Interviewer: What is the target, and where does the binder sit?

Designer: It is a bacterial protein containing an ABC-type transport auxiliary lipoprotein component domain. The binder, a nanobody, is modelled against a site made mostly of strands, with some loop and helix. All structures and outcomes here come from computation, not experiment.

Interviewer: The target sequence is: MRKPALCLISLALVMSVTACSRSPRSSFYTLVPQAAPPPALSPAAPSVSVGPVTIPELVDRPQIVVRVAENRVEVLESHRWAEPLKSEIPRLMAQDLGRMLGSSRVSSYGQSAGADATYRVLVDIVRLEAVPGDAATVQALWTVRRGNARIKGESLVREKVSAPGYDQLISACSRALGGVSSDIAKAIRADAAALP

The starting nanobody, numbered sequentially along its chain, is: QVQLQESGGGSVQAGGSLRLSCVASGSVSSILLMDWYRQAPGKQRELVAGINRRGLTDYGDFVKGRFTISRDNAKNTVYLQMDSLKPEDTAVYYCAAYVILGGLTDEEYWGHGTQVTVSS

Computed backbone of the complex, before any changes:
């Protein structure tokens, strides 16, 4: 009766290997628009094309990257962007700008084939830094072009986080990007008001 | 402080090509964007092309694929390759640099310009 015990040992070994192969679940995060929808759209509101957007190579990856010390970051394998930041950020900023300007004609670069928007916005995100339990910081250099004229600006936005966890930190990233969009919207409104 | 020096201008027949260079010196690590502008007599200065510190480019509407901006970070130099030149491209071409000063303000620096003349 030694063969049944050998089969039970082999079955237990197979079950142990199967259990060890399970991976932790990943959390996937999106950025969300910060501007409230306007009460009414303006037919005179400008058309805007947002992008391309450049981002730091360090954060140009599926994993969320957080700063944990002056000279150390962590690349989080279990906390990821639901889509590439290069795609998500232009779309987010277009949504925020559309709401801020009261315009239905704001799109991200490459979404509107043949769109010759009155304003074209290029954004270079110099710094996108997330510090758990502290803040998200975005430093962006941007240009707003109308025809062959160009307006240049810089935004440095820091959004504090008072609670632990990555949900609050990513929400702070959304708010910081919303601050950049607010600065761009101000520049566009000022330019539009100065037109004859 | 940034100093800009353009070169590569000259005279060429319609359909010809020129390559302009702009060498930056001084506080070049602060340069966020380098632009080429042009100004013909009696006209306003207009954007030709721009390139940011990461290679993202932008072009004036009249360029229509005829010009290409590029940069060599090791030499702090920006190039404008101008192909299929037309008499309408005759202008003084200026290099401009957009920099961050003190982290909160921007400054523009301009070269002296280089003449481009395109004959029929």
């Amino acid at each position: 009766m030694r063969k049944p015990a050998l089969c039970l040992i082999s079955l237990a070994l197979v079950m142990s290997v199967t259990a060890c192969s399970r991976s932790p679940r990943s959390s996937f995060y999106t950025l969300v628009p910060q501007a409230a929808p306007p009460p009414a759209l303006s037919p005179a509101a400008p058309s805007v094309s947002v992008g391309p957007v450049t981002i730091p190579e360090l954060v140009d990856r599926p994993q969320i990257v957080v700063r944990v010390a002056e000279n150390r970051v962590e690349v989080l394998e279990s906390h990821r962007w639901a889509e590439p930041l290069k795609s998500e950020i232009p779309r987010l900023m277009a949504q925020d700008l559309g709401r801020m300007l009261g315009s239905s004609r704001v799109s991200s670069y490459g979404q509107s084939a043949g769109a010759d928007a009155t304003y074209r916005v290029l954004v270079d995100i110099v710094r996108l830094e997330a510090v758990p339990g502290d803040a998200a910081t975005v430093q962006a250099l941007w240009t707003v072009r109308r025809g062959n004229a160009r307006i240049k600006g810089e935004s440095l936005v820091r959004e504090k986080v008072s609670a632990p966890g990555y949900d609050q930190l990513i929400s702070a990233c959304s708010r910081a990007l919303g601050g950049v969009s607010s600065d761009i919207a101000k520049a566009i409104r000022a330019d539009a008001a100065a037109l004859p | 402080q940034v100093q800009l020096q353009e070169s590569g201008g000259g005279s060429v027949q319609a359909g010809g090509s020129l390559r302009l260079s702009c060498v930056a010196s001084g506080s070049v690590s602060s340069i966020l964007l380098m632009d080429w502008y042009r100004q013909a007599p009696g006209k306003q200065r207009e954007l030709v092309a721009g390139i940011n510190r990461r290679g993202l480019t932008d072009y004036g509407d009249f360029v229509k694929g005829r010009f290409t901006i590029s940069r060599d970070n090791a030499k702090n130099t920006v190039y404008l390759q101008m192909d299929s030149l037309k008499p309408e491209d005759t202008a003084v071409y200026y290099c401009a640099a957009y920099v961050i000063l003190g982290g909160l303000t921007d400054e523009e620096y301009w070269g002296h310009g280089t003449q481009v003349t395109v004959s029929s």

Does changing the binder's leucine 32 to tyrosine and glycine 50 to tyrosine gain or lose affinity against this starting reference?

Designer: It is predicted to lose a great deal. In the reference, Leu32 in CDR1 rests on target Leu141, while Gly50 in CDR2 just grazes target Arg150. The mutant has no reliable placement. Two added rings may crowd the interface, but neither can be singled out.

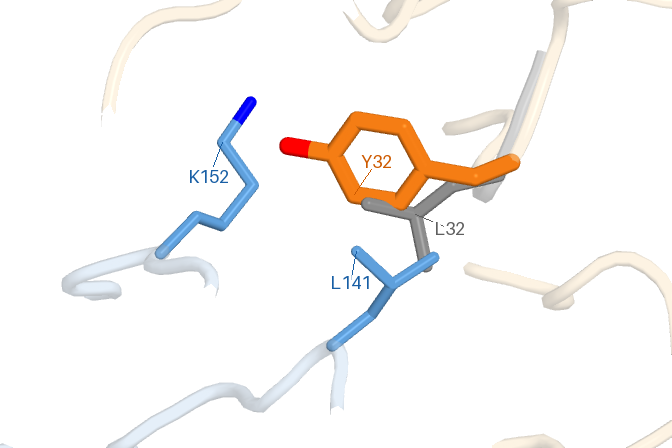
Leucine 32 to tyrosine, with the old side chain gray, the new one orange, and target Leu141 and Lys152 blue. Throughout, dashed lines are the polar contacts of just the one model drawn; only those that persist from model to model count as bonds in the text.

Interviewer: How do you rate glutamate 108 to glutamine?

Designer: Harmful to predicted binding, most likely. Glu108 in CDR3 forms a salt bridge with target Lys152, and the mutant's position is uncertain. Glutamine keeps the shape but drops the charge, which suggests the charge matters.

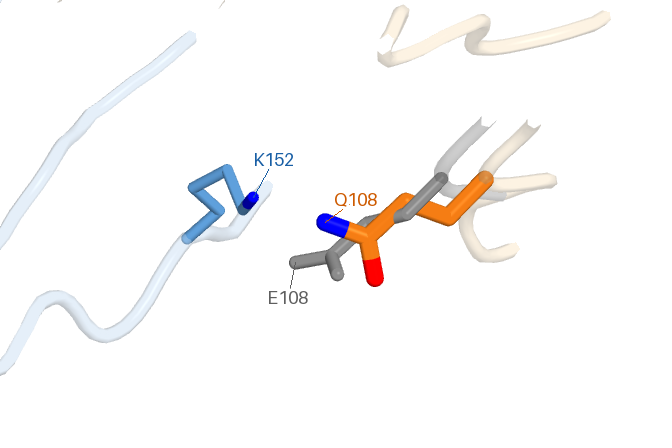
Glutamate 108 to glutamine, beside target Lys152.

Interviewer: Could leucine 56 to phenylalanine, tyrosine 98 to arginine and threonine 105 to asparagine boost binding?

Designer: No, predicted binding falls sharply. The reference's Leu56 nestles against target Pro52, Thr54 and Leu122, its Tyr98 lies on target Lys152, and its Thr105 has no lasting contact. The mutant cannot be placed with confidence. Arginine beside a lysine could be repelled, though the mutations are not separated.

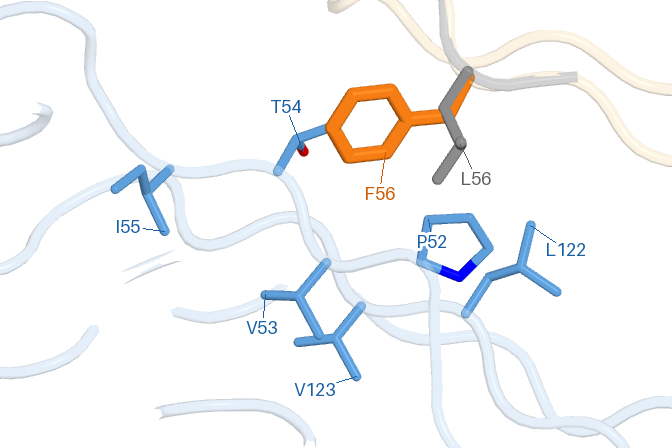
Leucine 56 to phenylalanine, overlaid on the earlier pose near target Pro52, Thr54 and Leu122.

Interviewer: With leucine 32 to arginine and leucine 56 to serine, does the binder hold on any differently?

Designer: Yes, its modelled hold is much weaker, with no dependable pose. Both leucines provide nonpolar packing, one on target Leu141 and the other around target Pro52 and Leu122. Small, polar serine would plausibly leave that second patch uncovered, but its share of the loss is unknown.

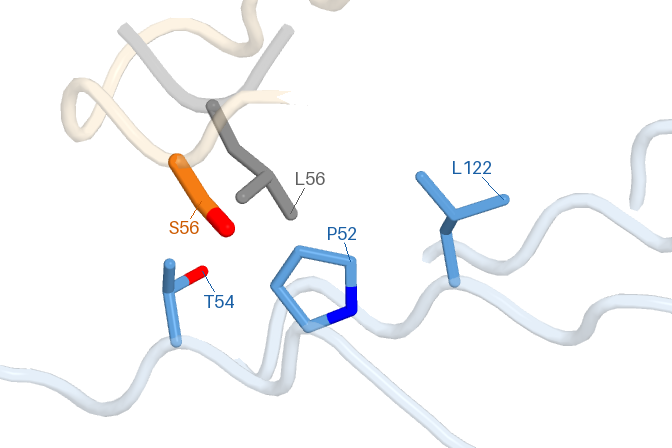
Leucine 56 to serine, with target Pro52, Thr54 and Leu122.

Interviewer: Would you expect aspartate 35 to asparagine to loosen the hold?

Designer: Yes, I expect it to loosen greatly. The binder's Asp35 pairs with target Arg150, and the mutant finds no convincing position. Asparagine is nearly the same size but neutral, so that salt bridge looks like an anchor.

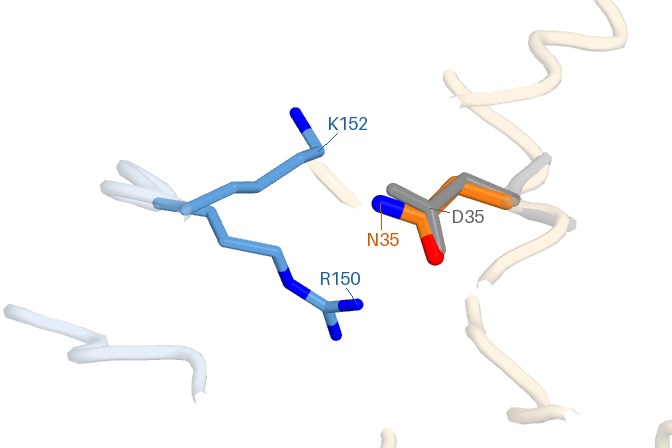
Aspartate 35 to asparagine, overlaid on the earlier pose with target Arg150 and Lys152.

Interviewer: After aspartate 35 to serine, asparagine 52 to tyrosine and leucine 56 to tryptophan, how well does it bind?

Designer: Far less well, by prediction, and its placement is unresolved. Serine cannot keep the salt bridge to target Arg150. Large rings also replace the binder's Leu56 and its Asn52, which only brushes target Thr54 and Asp124. Lost charge, crowding or both could be responsible.

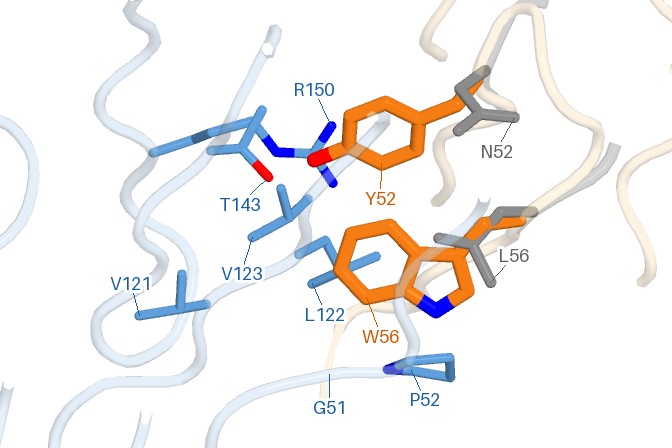
Leucine 56 to tryptophan and asparagine 52 to tyrosine, overlaid on the earlier pose with target Pro52, Leu122, Thr143 and Arg150.

Interviewer: Does leucine 32 to arginine alone gain or lose affinity?

Designer: Computed affinity drops steeply. A nonpolar contact with target Leu141 gives way to a long, charged side chain, which these surroundings apparently fail to accommodate. Without a trustworthy pose, the contacts cannot say why.

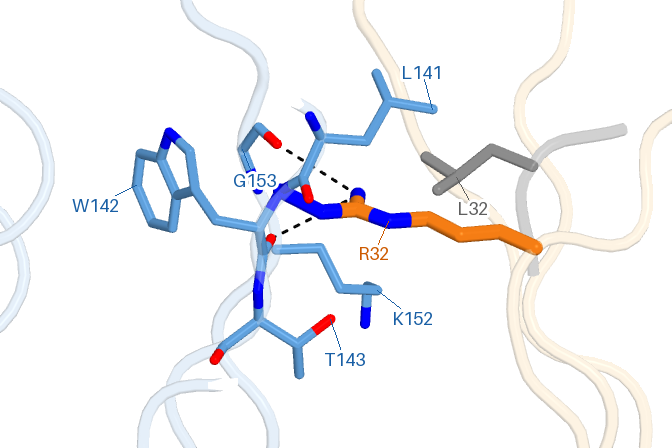
Leucine 32 to arginine, near target Leu141, Trp142 and Lys152.

Interviewer: What is your rating of tyrosine 98 to tryptophan?

Designer: Strongly beneficial in the prediction, and this mutant becomes the reference. Tyrosine in this CDR3 position lies against target Lys152. Tryptophan keeps that contact and reaches target Gly153 too. Glycine leaves the strand's backbone exposed, which probably suits a broader, flat ring.

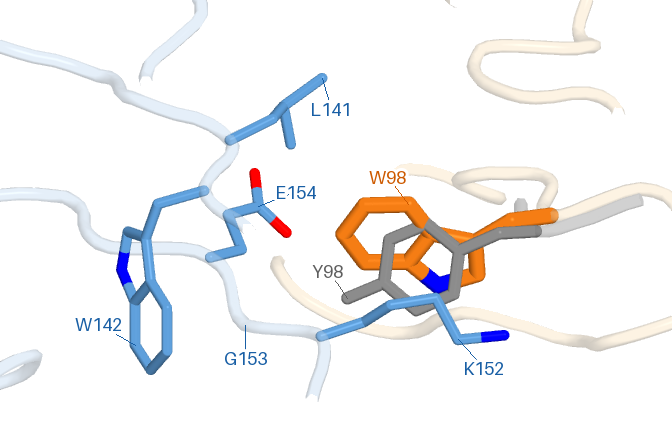
Tyrosine 98 to tryptophan, with target Lys152, Gly153 and Glu154.

Interviewer: Could leucine 32 to phenylalanine, tryptophan 98 to tyrosine and glycine 102 to serine strengthen binding?

Designer: No, predicted binding stays about level, so the reference stands. The binder's Phe32 meets target Leu141 as leucine does, and its position 102 still has no steady partner. Its Tyr98 gives up target Gly153, and its Arg54 loses a hydrogen bond to the backbone of target Ile55. The other mutations may offset losing tryptophan, but the contacts don't show how.

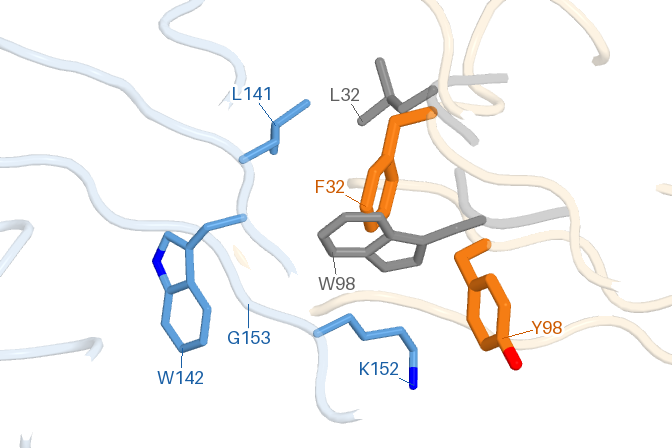
Tryptophan 98 to tyrosine and leucine 32 to phenylalanine, with target Leu141, Lys152 and Gly153.

Interviewer: If we change leucine 32 to arginine and leucine 33 to phenylalanine, is the hold any different?

Designer: Yes, it is predicted to be far weaker. The new Arg32 keeps target Leu141 and adds a salt bridge to target Glu154. Position 33 stays on target Lys152 while trading Arg150 for Leu141 and Thr143. Despite further gains elsewhere, the binder's Arg53 loses its salt bridge to target Asp124, and its Arg54 and Asp61 lose some packing. These mixed changes don't readily explain so large a drop.

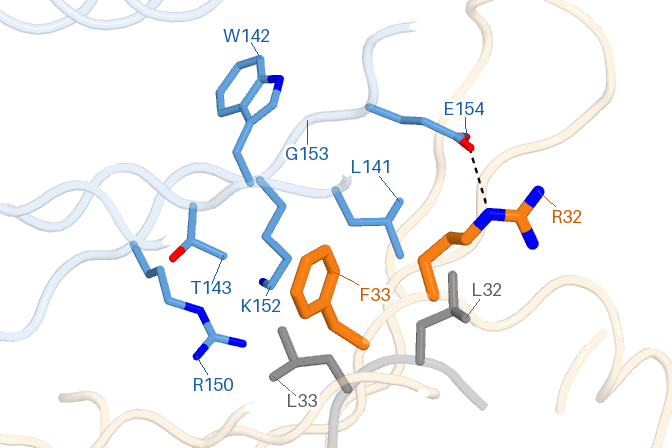
Leucine 33 to phenylalanine and leucine 32 to arginine, with target Leu141, Thr143, Lys152 and Glu154.

Interviewer: Would leucine 32 to arginine, leucine 33 to phenylalanine and asparagine 52 to threonine loosen the hold?

Designer: No, the modelled hold tightens, and all three join Trp98 in a new reference. Where asparagine only skims the surface, Thr52 hydrogen-bonds to target Asp124 and packs against it and target Leu141. The binder's Arg32 again pairs with target Glu154, and its Phe33 now also reaches target Trp142. Framework hydrogen bonds to target Asn148 disappear, as does the salt bridge from the binder's Arg53.

Only threonine distinguishes this mutant from the previous one, so it makes the difference in this setting. Its hydroxyl and methyl groups plausibly suit a spot where an acid lies beside a leucine.

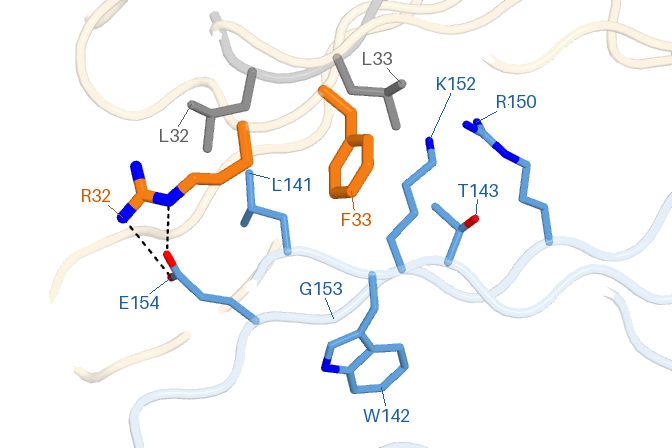
Leucine 33 to phenylalanine and leucine 32 to arginine, with target Leu141, Trp142, Thr143 and Glu154.

Interviewer: How well does it bind after phenylalanine 33 to tyrosine?

Designer: Much less well, the prediction says. Phenylalanine touches target Leu141, Trp142, Thr143 and Lys152. Tyrosine hydrogen-bonds to the backbone of that Trp142 but keeps only the Leu141 packing. Accommodating the hydroxyl seems to pull the ring out of its seat.

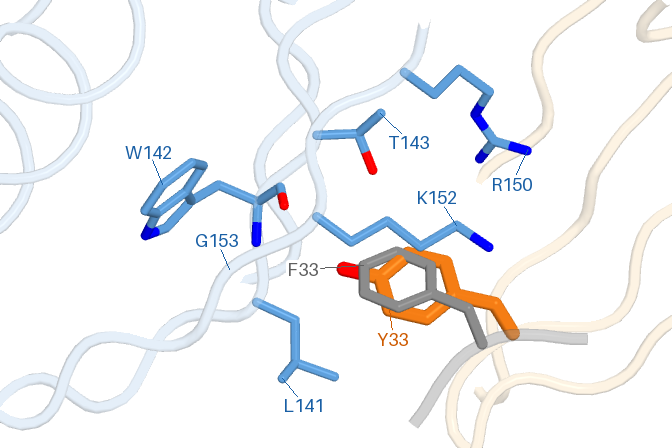
Phenylalanine 33 to tyrosine, with target Leu141, Trp142, Thr143 and Lys152.

Interviewer: Is affinity gained or lost with arginine 32 to isoleucine and tyrosine 59 to leucine?

Designer: A large loss is predicted. Isoleucine still touches target Leu141 but cannot pair with target Glu154. The binder's Phe33 also slips off target Trp142 and Lys152, and its Thr52 loses its hydrogen bond. Position 59 bonds to target Arg145 through its backbone, which leucine preserves. That points toward position 32, without isolating it.

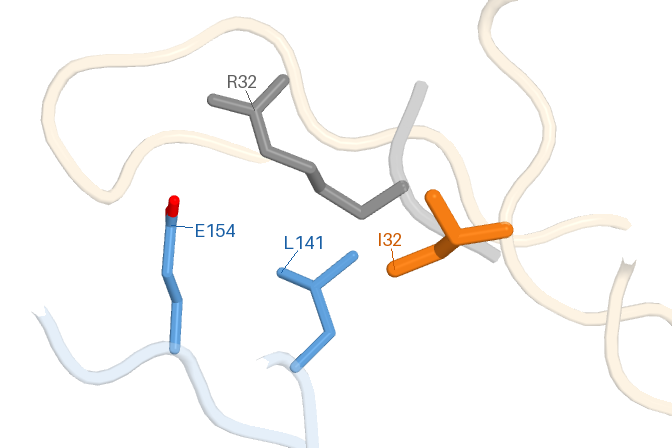
Arginine 32 to isoleucine, with target Leu141 and Glu154.

Interviewer: How would you rate aspartate 35 to asparagine with threonine 52 to valine?

Designer: Very harmful to expected binding, with no credible pose. The reference's Asp35 bridges to both target Arg150 and Lys152, and asparagine removes its charge. Valine mimics threonine's shape but lacks the hydroxyl for target Asp124. Asparagine alone is damaging in the starting design, so valine's cost remains unclear.

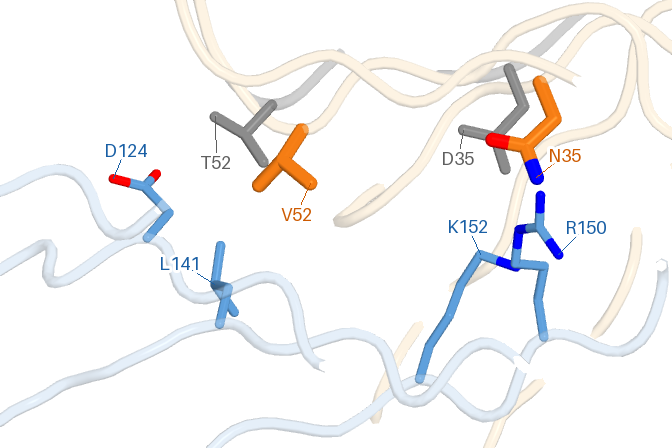
Threonine 52 to valine and aspartate 35 to asparagine, with target Asp124, Leu141, Arg150 and Lys152.

Interviewer: Could phenylalanine 33 to leucine, arginine 54 to phenylalanine and tryptophan 98 to tyrosine boost binding?

Designer: No, computed binding is about the same, and the reference stays. The mutant's Leu33 and Tyr98 cover less of the target. Its Phe54 gives up arginine's salt bridge to target Asp124, but bonds to that residue through its backbone and lies against target Thr54 and Val126. The pose shifts, and the binder's Arg32 exchanges its salt bridge for hydrogen bonds to the backbone of target Trp142 and Gly153. That rearrangement may balance the losses.

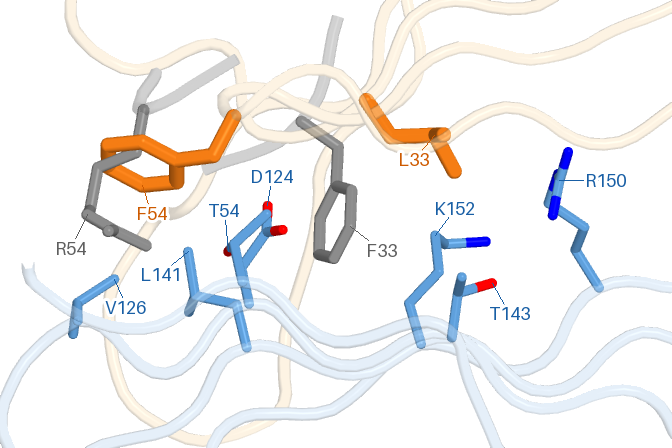
Arginine 54 to phenylalanine and phenylalanine 33 to leucine, with target Thr54, Asp124, Val126, Arg150 and Lys152.

Interviewer: With glycine 102 to threonine and leucine 104 to glycine, does the hold change?

Designer: Yes, it is predicted to hold better, making this the reference. Neither CDR3 position touches the target steadily, before or after, but the binder's Trp98 now extends to target Glu154. Changing where the loop has a flexible glycine may let it settle differently, though neither mutation can take the credit alone.

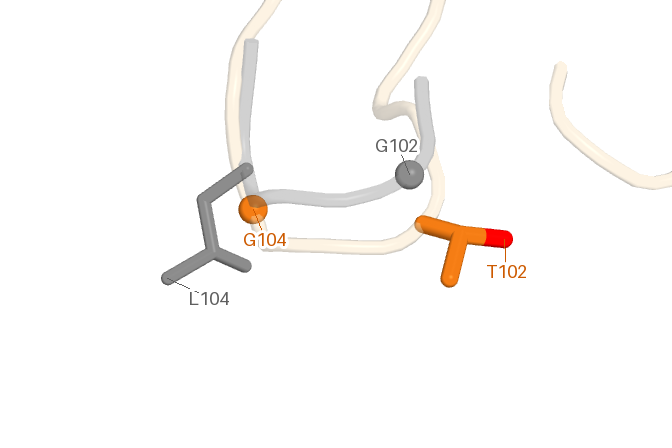
Leucine 104 to glycine and glycine 102 to threonine, with no target residue near enough to draw.

Interviewer: Which design is best overall?

Designer: That one, with predicted binding far better than the start. It carries Arg32, Phe33, Thr52, Trp98, Thr102 and Gly104.

Its sequence is: QVQLQESGGGSVQAGGSLRLSCVASGSVSSIRFMDWYRQAPGKQRELVAGITRRGLTDYGDFVKGRFTISRDNAKNTVYLQMDSLKPEDTAVYYCAAWVILTGGTDEEYWGHGTQVTVSS

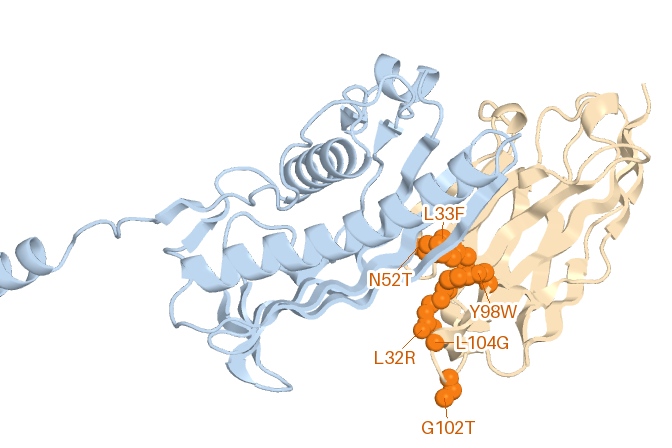
The whole final complex, target pale blue and binder pale orange, with side chains that differ from the start as orange spheres.

Interviewer: So what does this target want from a binder?

Designer: The predictions favor acids facing the target's Arg145, Arg150 and Lys152. The binder's Asp35 and Glu108 have the most direct support, while its Asp58 and Asp61 add further salt bridges. They also favor broad rings on the strands, with tryptophan at binder position 98 and phenylalanine at 33, though smaller residues can keep level in some combinations.

Arginine at binder position 32 suits target Glu154, but pays off here only alongside threonine at 52, a small hydrogen-bonding partner for target Asp124. Leucine at binder position 56 covers the patch around target Pro52, and every mutant replacing it fares badly, although always with other mutations present. The predictions argue against neutralizing the binder's Asp35 or Glu108, adding a hydroxyl to its Phe33, or introducing Arg32 on its own.